# A two-helix minibinder on a flavin-enzyme-family protein: a walk through the changes

The target is a Pyridoxamine 5'-phosphate oxidase family protein from a Gammaproteobacteria bacterium; the sequence below may be one domain of it. The binder is a minibinder of 83 residues, and two of its helices, called helix 1 and helix 2 here, face the target.

Target sequence: MGLVSWSEFQQATPDIAAIGHRLLHHPDRGEVAILATVGRQGAPRVAPVCPVFTHHALYVLASRATPKVLQLRRDPRYALHAQVGATDLEFQVNGRVRPVDSPVERSSVLGAITFDSFDPEDPIFELLIGRAIAVVWPAPDSPTKLRWPPADRAPAD

Starting design: GKTKEEKKKEEAEYLIQWMGIFIEMIVFYSKKIVKAIKEINSGKASEERKEKLKEKIKEYAEKIEKNIESFKERKEELKEVLS

Modelled complex:
């Protein structure tokens, strides 16, 4: 199963990506998502994070997840869930992170930030997408799950 | 393999790019300060809001100072690389 940038994800599945962008993009505030990471001995960890979109990709800054920086450098696996609060939409992705070390790429990410509490030297990670799930509630008891990649080869579920 | 001169050029470019980032941060926080001052002087902000804006201005000024320090550190490293 391949890992793709957000722009590649968007090209592959525009409808699911649009739901994710709506729930993760924050024009005037920071923490709208929960990031899950793998700690020592495989222990799961979670922390609130501030997702950042550029034209090409989805990123997180790790200033509030300093222990998570060490965890992501050891084990790049992650899951990200948009903060629950909208009654008709949910979104989550998982995959692997890619550290952003180039000052040119870092500058592009920093220039896309709309919140006002960050350090330009904070670690930055791209979130590469391996799987995504969106939930749409057209009526209160009628959810629809949208999955990418499509579940046409699901194991015995 | 990269030559010694190629590595030196790459180090210089890396440092210059970081110096540019710190300049952009100084501009960013300076603009935040200007906006905060305009709101304080607008006559529309409560006294509580004005006090919070004054605290934000102080924080932004501290951020500017830190970015100036970071710029200066990279400048000294660049001088060493080019010497």
């Amino acid at each position: 199963m391949g890992l793709v940038s957000w722009s590649e994800f968007q090209q592959a599945t525009p409808d699911i990506a649009a739901i994710g962008h709506r729930l993760l993009h924050h024009p005037d505030r920071g923490e709208v998502a929960i990031l899950a990471t793998v700690g020592r001995q495989g222990a799961p960890r979670v922390a609130p994070v501030c997702p950042v979109f550029t034209h090409h990709a989805l990123y997180v800054l790790a200033s509030r997840a300093t222990p998570k920086v060490l965890q992501l450098r050891r084990d790049p696996r992650y899951a990200l869930h948009a903060q629950v609060g909208a009654t008709d939409l949910e979104f989550q992705v998982n995959g692997r992170v890619r550290p952003v070390d180039s000052p040119v790429e870092r500058s592009s990410v920093l220039g896309a930030i709309t919140f006002d509490s960050f350090d330009p030297e904070d670690p930055i990670f791209e979130l590469l997408i391996g799987r995504a799930i969106a939930v749409v509630w057209p009526a209160p008891d009628s959810p629809t799950k949208l999955r990418w990649p499509p579940a046409d080869r699901a194991p015995a579920d | 393999g990269k030559t010694k001169e190629e590595k030196k050029k790459e180090e210089a470019e890396y440092l210059i790019q970081w110096m540019g980032i710190f300049i952009e941060m100084i501009v960013f926080y300076s603009k935040k300060i200007v906006k905060a001052i305009k709101e304080i002087n607008s006559g529309k902000a409560s006294e509580e809001r004005k006090e919070k804006l004054k605290e934000k201005i102080k924080e932004y000024a501290e951020k500017i100072e830190k970015n100036i320090e970071s710029f200066k550190e990279r400048k000294e490293e660049l001088k060493e690389v080019l010497s």

The site on the target combines two kinds of surface. One is helical and includes P103, R106, S107, L110 and G111. The other is made of loops: R64, D101, the run I113, T114, F115 and D116, then F118, D119, P120 and E121. It therefore offers greasy patches, exposed backbone and a cluster of acidic side chains.

In the starting design, binder helix 1 lays Y14, Q17, W18 and I21 along the target's helical surface around P103. Further along, F22, M25, F28 and Y29 meet the loop from F118 to E121. Binder helix 2 is more polar: K56 and Y60 reach target D116, and R74 pairs with target E121.

Structures and outcomes alike are computed, not measured: the effects on binding described here are plausible, but they remain predictions. Each round makes one or more changes to the best design so far, the baseline.

## Round 1: W18Q

This change replaces the tryptophan in the middle of binder helix 1 with glutamine. What W18Q is predicted to do to binding is weaken it, by a wide margin. W18 lies against target P103, R106, P120 and E121, touching both the helical surface and the loop. With Q18, the model can't place the binder dependably. A likely reason is that glutamine is smaller and polar, so it can't replace the broad aromatic surface. The baseline stays the starting design.

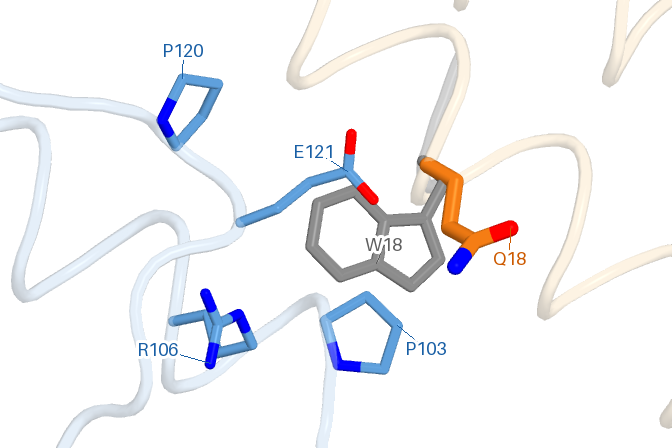
W18Q, with the old side chain in gray, the new one in orange and target residues P103, R106, P120 and E121 in blue. Only one of the repeated predictions is pictured each time, with dashes for its possible hydrogen bonds; only those that persist from model to model count as bonds in the text.

## Round 2: F22M and F28L

Both changes swap a phenylalanine on helix 1 for a flexible or branched aliphatic residue. Relative to the baseline, the pair is predicted to disfavor complex formation strongly. F22 rests on target P120 and E121, and F28 on target F118; neither replacement settles into a trustworthy position. Losing two aromatic rings at once may cost too much contact surface, but the round can't say which loss matters more. The baseline is unchanged.

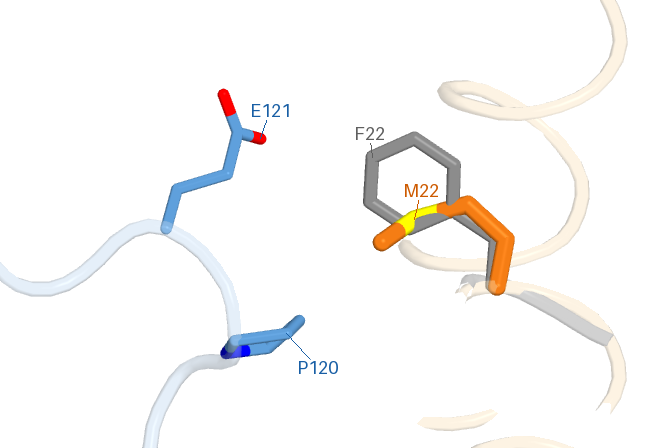
F22M, shown with target residues P120 and E121.

## Round 3: I21V and Y60R

I21V trims a helix 1 side chain slightly, while Y60R puts a positive charge on helix 2. Predicted affinity for the I21V and Y60R variant goes down, and by a lot. I21 sits against target P103 and S107, and Y60 hydrogen-bonds to target D116. Arginine could in principle pair with that acid, yet the model finds no reliable arrangement for the variant. The contacts don't show which change is to blame, and neither is kept.

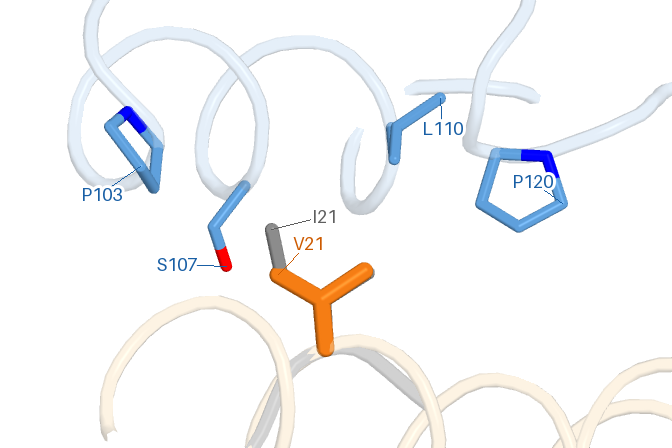
I21V, shown with target residues P103, S107, L110 and P120.

## Round 4: Y29F

Here a helix 1 tyrosine loses only its hydroxyl group. The predicted outcome of Y29F for engagement of the target is a large loss. In the baseline, the Y29 side chain hydrogen-bonds to the backbone of target F118. Phenylalanine keeps the ring but can't make that bond, which is probably part of the cost; the variant has no dependable placement on the target. The starting design remains the baseline.

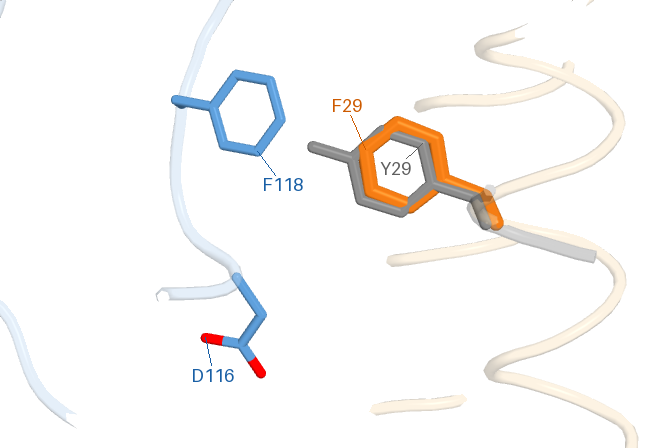
Y29F, shown with target residues D116 and F118.

## Round 5: F28R

This change exchanges a greasy ring on helix 1 for a long, positively charged side chain. What F28R is predicted to do to binding is strengthen it. F28 only packs against target F118. R28 keeps that contact and adds hydrogen bonds to the backbone of target I113 and F115. Arginine's length and polarity plausibly suit a place where a greasy surface borders exposed backbone.

The surroundings adjust too. I21 now also touches target R106, and K32 forms a salt bridge with target D116, while Y29 gives up its hydrogen bond to the F118 backbone. F28R is carried forward into a new baseline.

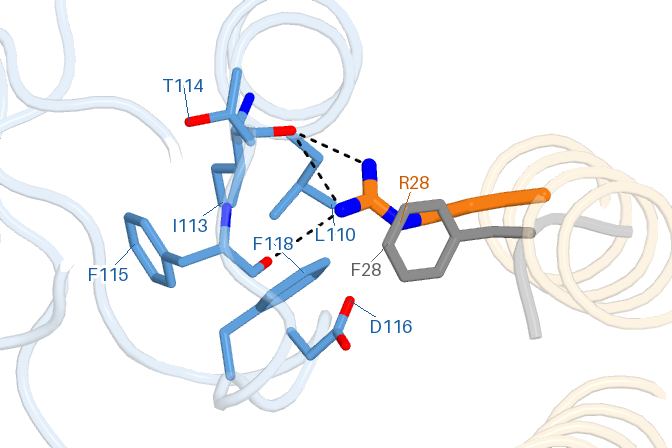
F28R, shown with target residues L110, I113, T114, F115, D116 and F118.

## Round 6: Q17G, F22L and Y60Q

Two changes fall on helix 1 and one on helix 2, and all three shorten or remove a side chain. Relative to the baseline, the trio is predicted to disfavor complex formation by a wide margin. Q17 touches target P103 and V104, F22 covers P120 and E121, and Y60 hydrogen-bonds to D116. The model can no longer seat the binder with any certainty. Reduced side-chain surface is a reasonable suspect, but the three changes can't be separated. The baseline keeps R28 and none of these.

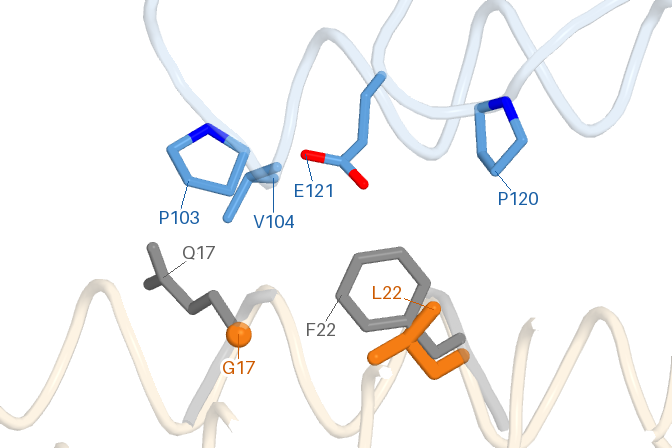
Q17G and F22L, shown with target residues P103, V104, P120 and E121.

## Round 7: E24K and R28W

Both changes are on helix 1: E24K reverses a charge, and R28W puts an aromatic side chain where the arginine was. Predicted affinity for the E24K and R28W variant goes down sharply. E24 hydrogen-bonds to target S107, and R28 to the backbone of target I113 and F115 while packing on F118. Neither new side chain finds a stable place. Tryptophan can't reproduce arginine's charge or its set of hydrogen bonds, which may contribute, though E24K is not ruled out. The baseline stands.

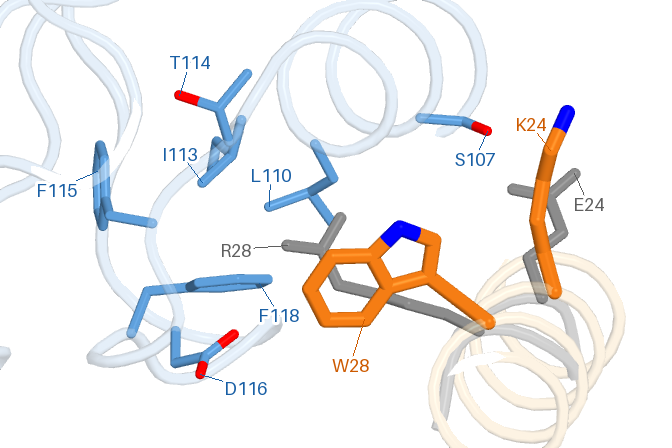
R28W and E24K, shown with target residues S107, L110, I113, T114, F115, D116 and F118.

## Round 8: Y29I

The helix 1 tyrosine is tested again, this time as isoleucine, which has neither ring nor hydroxyl. The predicted outcome of Y29I for engagement of the target is a large loss. In this baseline Y29 makes only light contact with target D116 and F118, so the contacts alone don't explain so big an effect. Like Y29F, this variant lacks the tyrosine hydroxyl, and again the model is unsure where the binder sits. The tyrosine stays in the baseline.

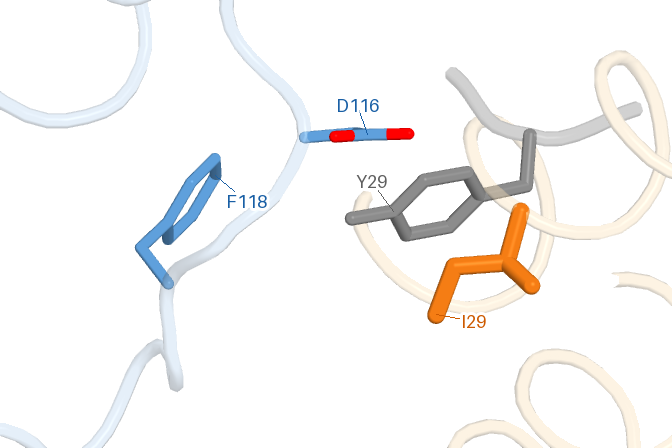
Y29I, shown with target residues D116 and F118.

## Round 9: K66N

On helix 2, a long charged side chain becomes a short neutral one. What K66N is predicted to do to binding is leave it about as it is. K66 forms a salt bridge with target D119, and N66 makes no lasting contact. Elsewhere, Y60 gains packing on target D116 and Q17 lets go of V104. The salt bridge seems to add little here, perhaps because a charge pair at a surface gives up favorable contact with water. With no gain to keep, the baseline retains K66.

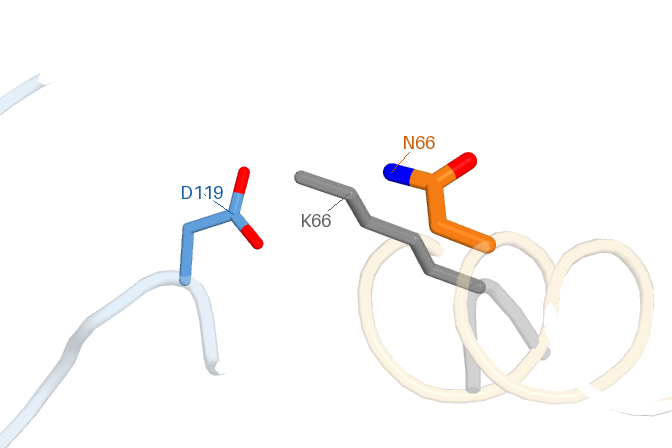
K66N, shown with target residue D119.

## Round 10: I21A

This change cuts the helix 1 isoleucine down to a single methyl group. Relative to the baseline, I21A is predicted to disfavor complex formation strongly. I21 lies against target P103, R106 and S107, and alanine is too small to cover the same area. Lost greasy surface is the likely cause, and the variant ends without a believable pose. I21 remains in the baseline.

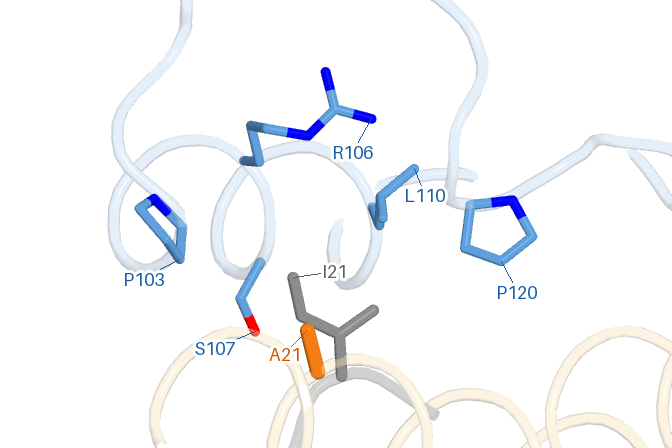
I21A, shown with target residues P103, R106, S107, L110 and P120.

## Round 11: W18F

W18 is revisited with a smaller aromatic residue. Predicted affinity for the W18F variant goes down by a large amount. The tryptophan spans target P103, R106, P120 and E121; phenylalanine is still aromatic and greasy, yet the model can't fix the binder in place with it. Since glutamine also fails in the predictions, the tryptophan's full size appears to matter, not just its aromatic character. The baseline keeps W18.

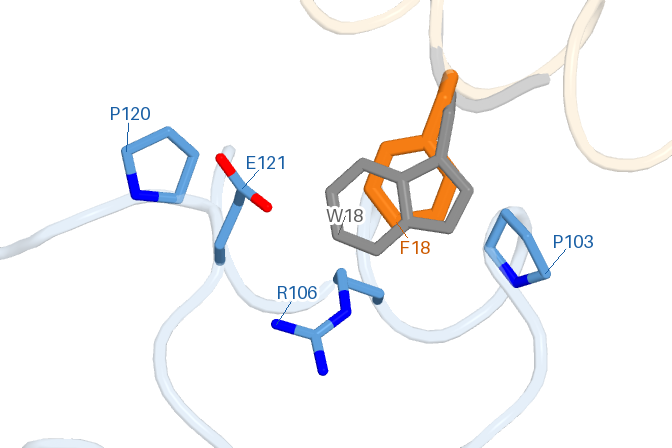
W18F, shown with target residues P103, R106, P120 and E121.

## Round 12: I21F

Now the I21 position is enlarged instead of trimmed. The predicted outcome of I21F for engagement of the target is a large loss. Isoleucine touches target P103, R106 and S107, and the bulkier ring leads to no dependable placement there. Together with I21A, this suggests a space matched to isoleucine's size, where both less and more volume are costly. The baseline does not change.

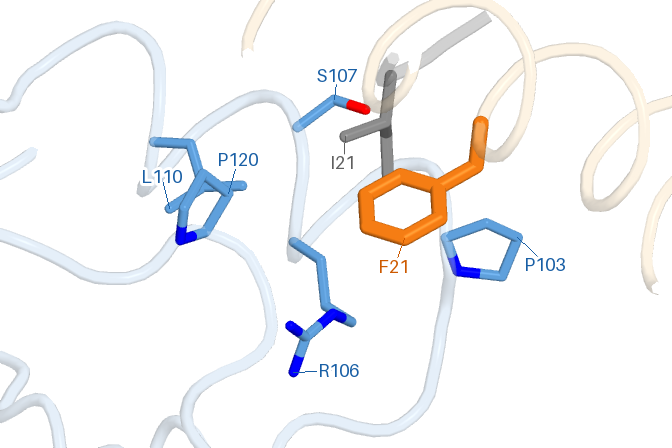
I21F, shown with target residues P103, R106, S107, L110 and P120.

## Round 13: N67M

On helix 2, a small polar residue near the loop becomes a longer, greasy one. What N67M is predicted to do to binding is weaken it severely. N67 has only a glancing contact with target P120, so there is little interaction to lose. The added bulk may disturb how the helix approaches the loop, but the contacts don't establish this. N67 stays.

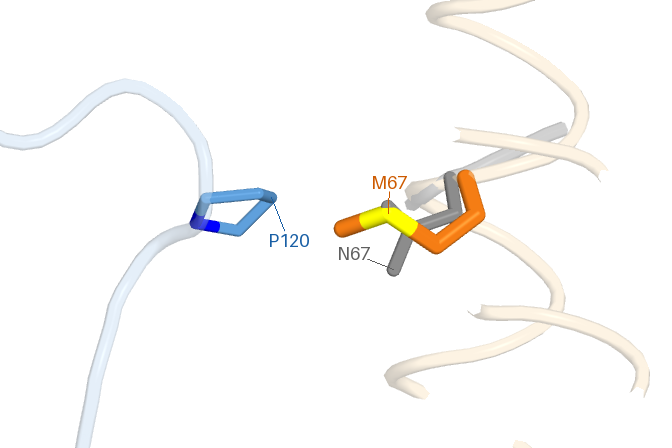
N67M, shown with target residue P120.

## Round 14: R49E

This change reverses a charge on helix 2, away from the target. Relative to the baseline, R49E is predicted to favor complex formation. Neither R49 nor E49 makes a lasting contact with the target, so the interface offers no explanation for the gain. E49 joins R28 in the new baseline.

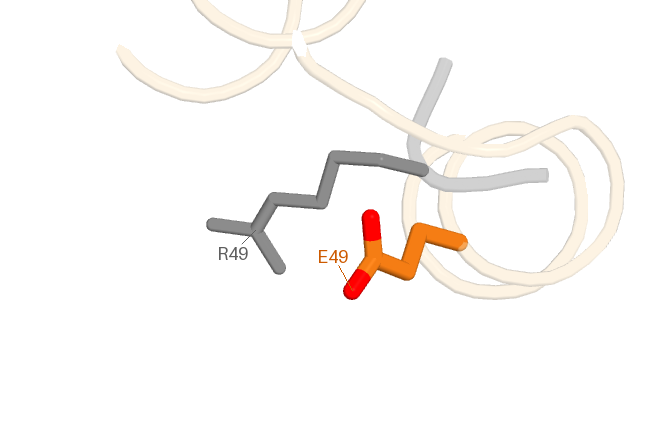
R49E, where no target residue is close enough to be drawn.

## Round 15: N67F

The N67 position is tried with a large aromatic side chain. Predicted affinity for the N67F variant goes down heavily. As before, the asparagine only grazes target P120, and its replacement leaves the model without a clear binding position. Methionine and phenylalanine are both larger and greasier than asparagine, so crowding is a fair guess for both, though no more than that. The baseline still carries N67.

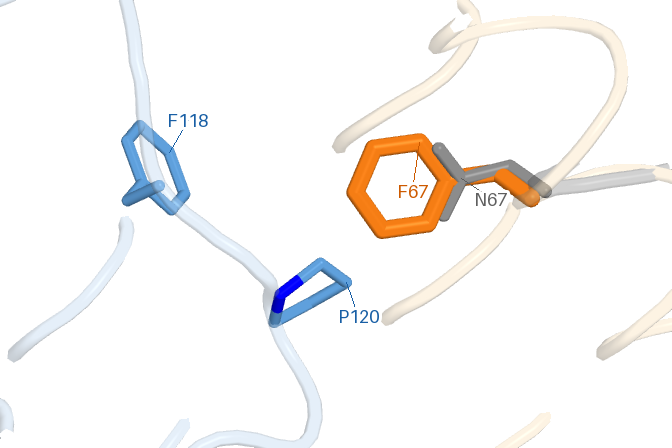
N67F, shown with target residues F118 and P120.

## Round 16: Q17G and K63R

Q17G removes a side chain from helix 1, and K63R exchanges one positive residue for another on helix 2. The predicted outcome of Q17G and K63R for engagement of the target is an improvement. Q17 packs on target P103, which G17 just grazes. K63 lightly touches D116, S117 and F118, whereas R63 packs on S117 and hydrogen-bonds to the backbone of F118. That new bond may help, but the two changes are not separated.

There are trade-offs: E59 hydrogen-bonds to target S117 but comes near the like-charged D116, K56 loses its salt bridge with D116, and I21 leaves R106. Both changes enter the baseline.

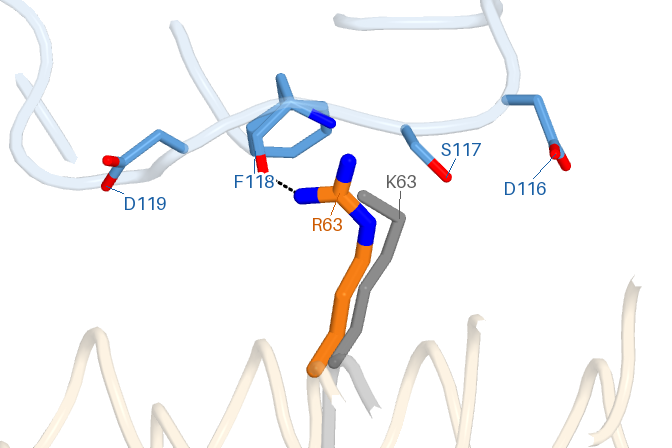
K63R, shown with target residues D116, S117, F118 and D119.

## Round 17: E24M, R63S and S70R

E24M makes a helix 1 position greasy, R63S shortens the arginine on helix 2, and S70R adds a long positive side chain further along that helix. What this trio is predicted to do to binding is strengthen it. E24's hydrogen bond to target S107 gives way to M24 packing on L110, a greasy match. S63 drops the contacts R63 had. S70 hydrogen-bonds to target E121, while R70 forms salt bridges with D119 and E121, despite sitting near the like-charged R64.

K56 also regains its salt bridge with D116, E59 loses its contacts with D116 and S117, and W18 leaves P120. Opposite charges around R70 are a plausible source of the gain, but no single change can claim it. All three are carried forward.

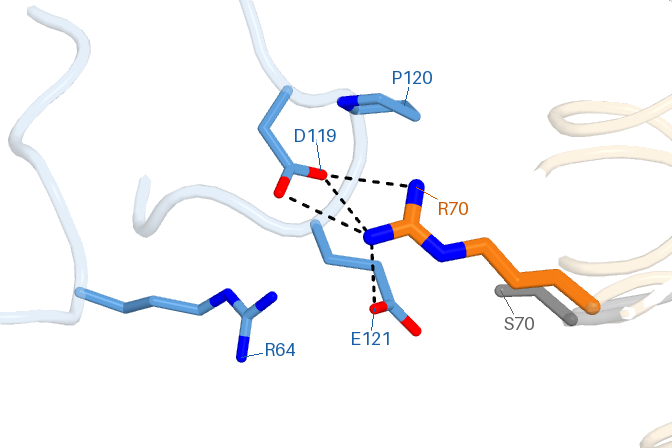
S70R, shown with target residues R64, D119, P120 and E121.

## Round 18: Y14L and R74Q

Y14L replaces an aromatic ring near the start of helix 1, and R74Q removes a positive charge late in helix 2. Relative to the baseline, the pair is predicted to disfavor complex formation by a wide margin. L14 still packs on target P103, but Q74 loses the salt bridge R74 makes with E121. The binder also shifts: W18 leaves P103, I21 leaves S107 and Y60 stops packing on D116. Losing the charge pair may contribute, though Y14L can't be excluded. Neither change is kept.

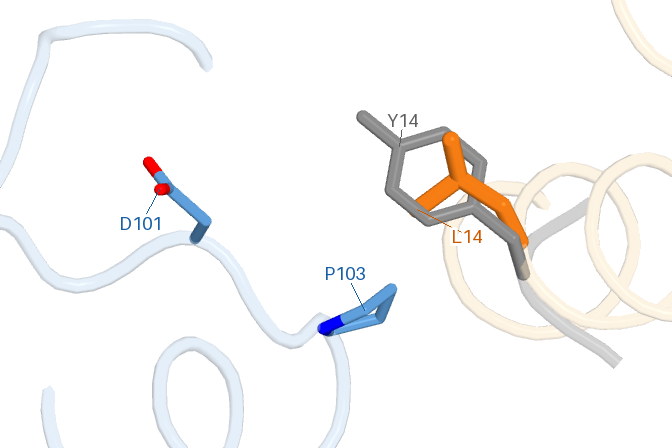
Y14L, shown with target residues D101 and P103.

## The final design

The best design overall is the baseline from round 17. It differs from the start by Q17G, E24M, F28R, R49E, K63S and S70R, and its predicted binding is far better than the starting design's.

Final design: GKTKEEKKKEEAEYLIGWMGIFIMMIVRYSKKIVKAIKEINSGKASEEEKEKLKEKIKEYAESIEKNIERFKERKEELKEVLS

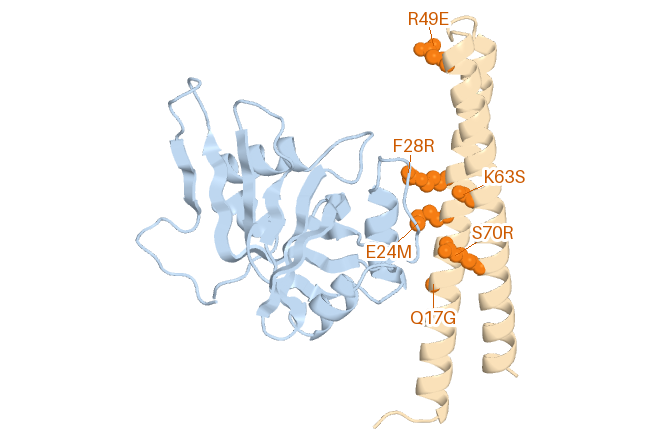
The whole final complex, with the target in pale blue, the binder in pale orange and the side chains that differ from the start as orange spheres.

## What this target wants from a binder

The predictions favor a greasy, closely fitted stretch of helix 1 against the target's helical surface. W18 should stay tryptophan, since both glutamine and the smaller phenylalanine are costly. I21 suits isoleucine: alanine and phenylalanine each fail alone, and valine fails alongside another change. M24 beside target L110 looks favorable, though it arrives with other changes. F22 packs on P120 and E121, and it is best left alone, since both attempts to replace it come in losing combinations.

Where helix 1 meets the loop, position 28 favors arginine, which can pack on target F118 and hydrogen-bond to the backbone of I113 and F115. Y29 is best kept as tyrosine, even though its visible contacts don't fully say why.

Helix 2 should present positive charge to the acidic loop. K56 pairs with D116, R70 with D119 and E121, and R74 with E121, although none of these is tested alone. K66N warns that a salt bridge need not add much. Y60 reaches D116 and has been replaced only in losing combinations, so keeping it is the cautious choice.

Avoid large greasy side chains at N67, and don't count on position 17 or 63 for essential contacts: the best design has glycine and serine there. Finally, R49E is a reminder that a change far from the target can shift the prediction for reasons the interface doesn't reveal.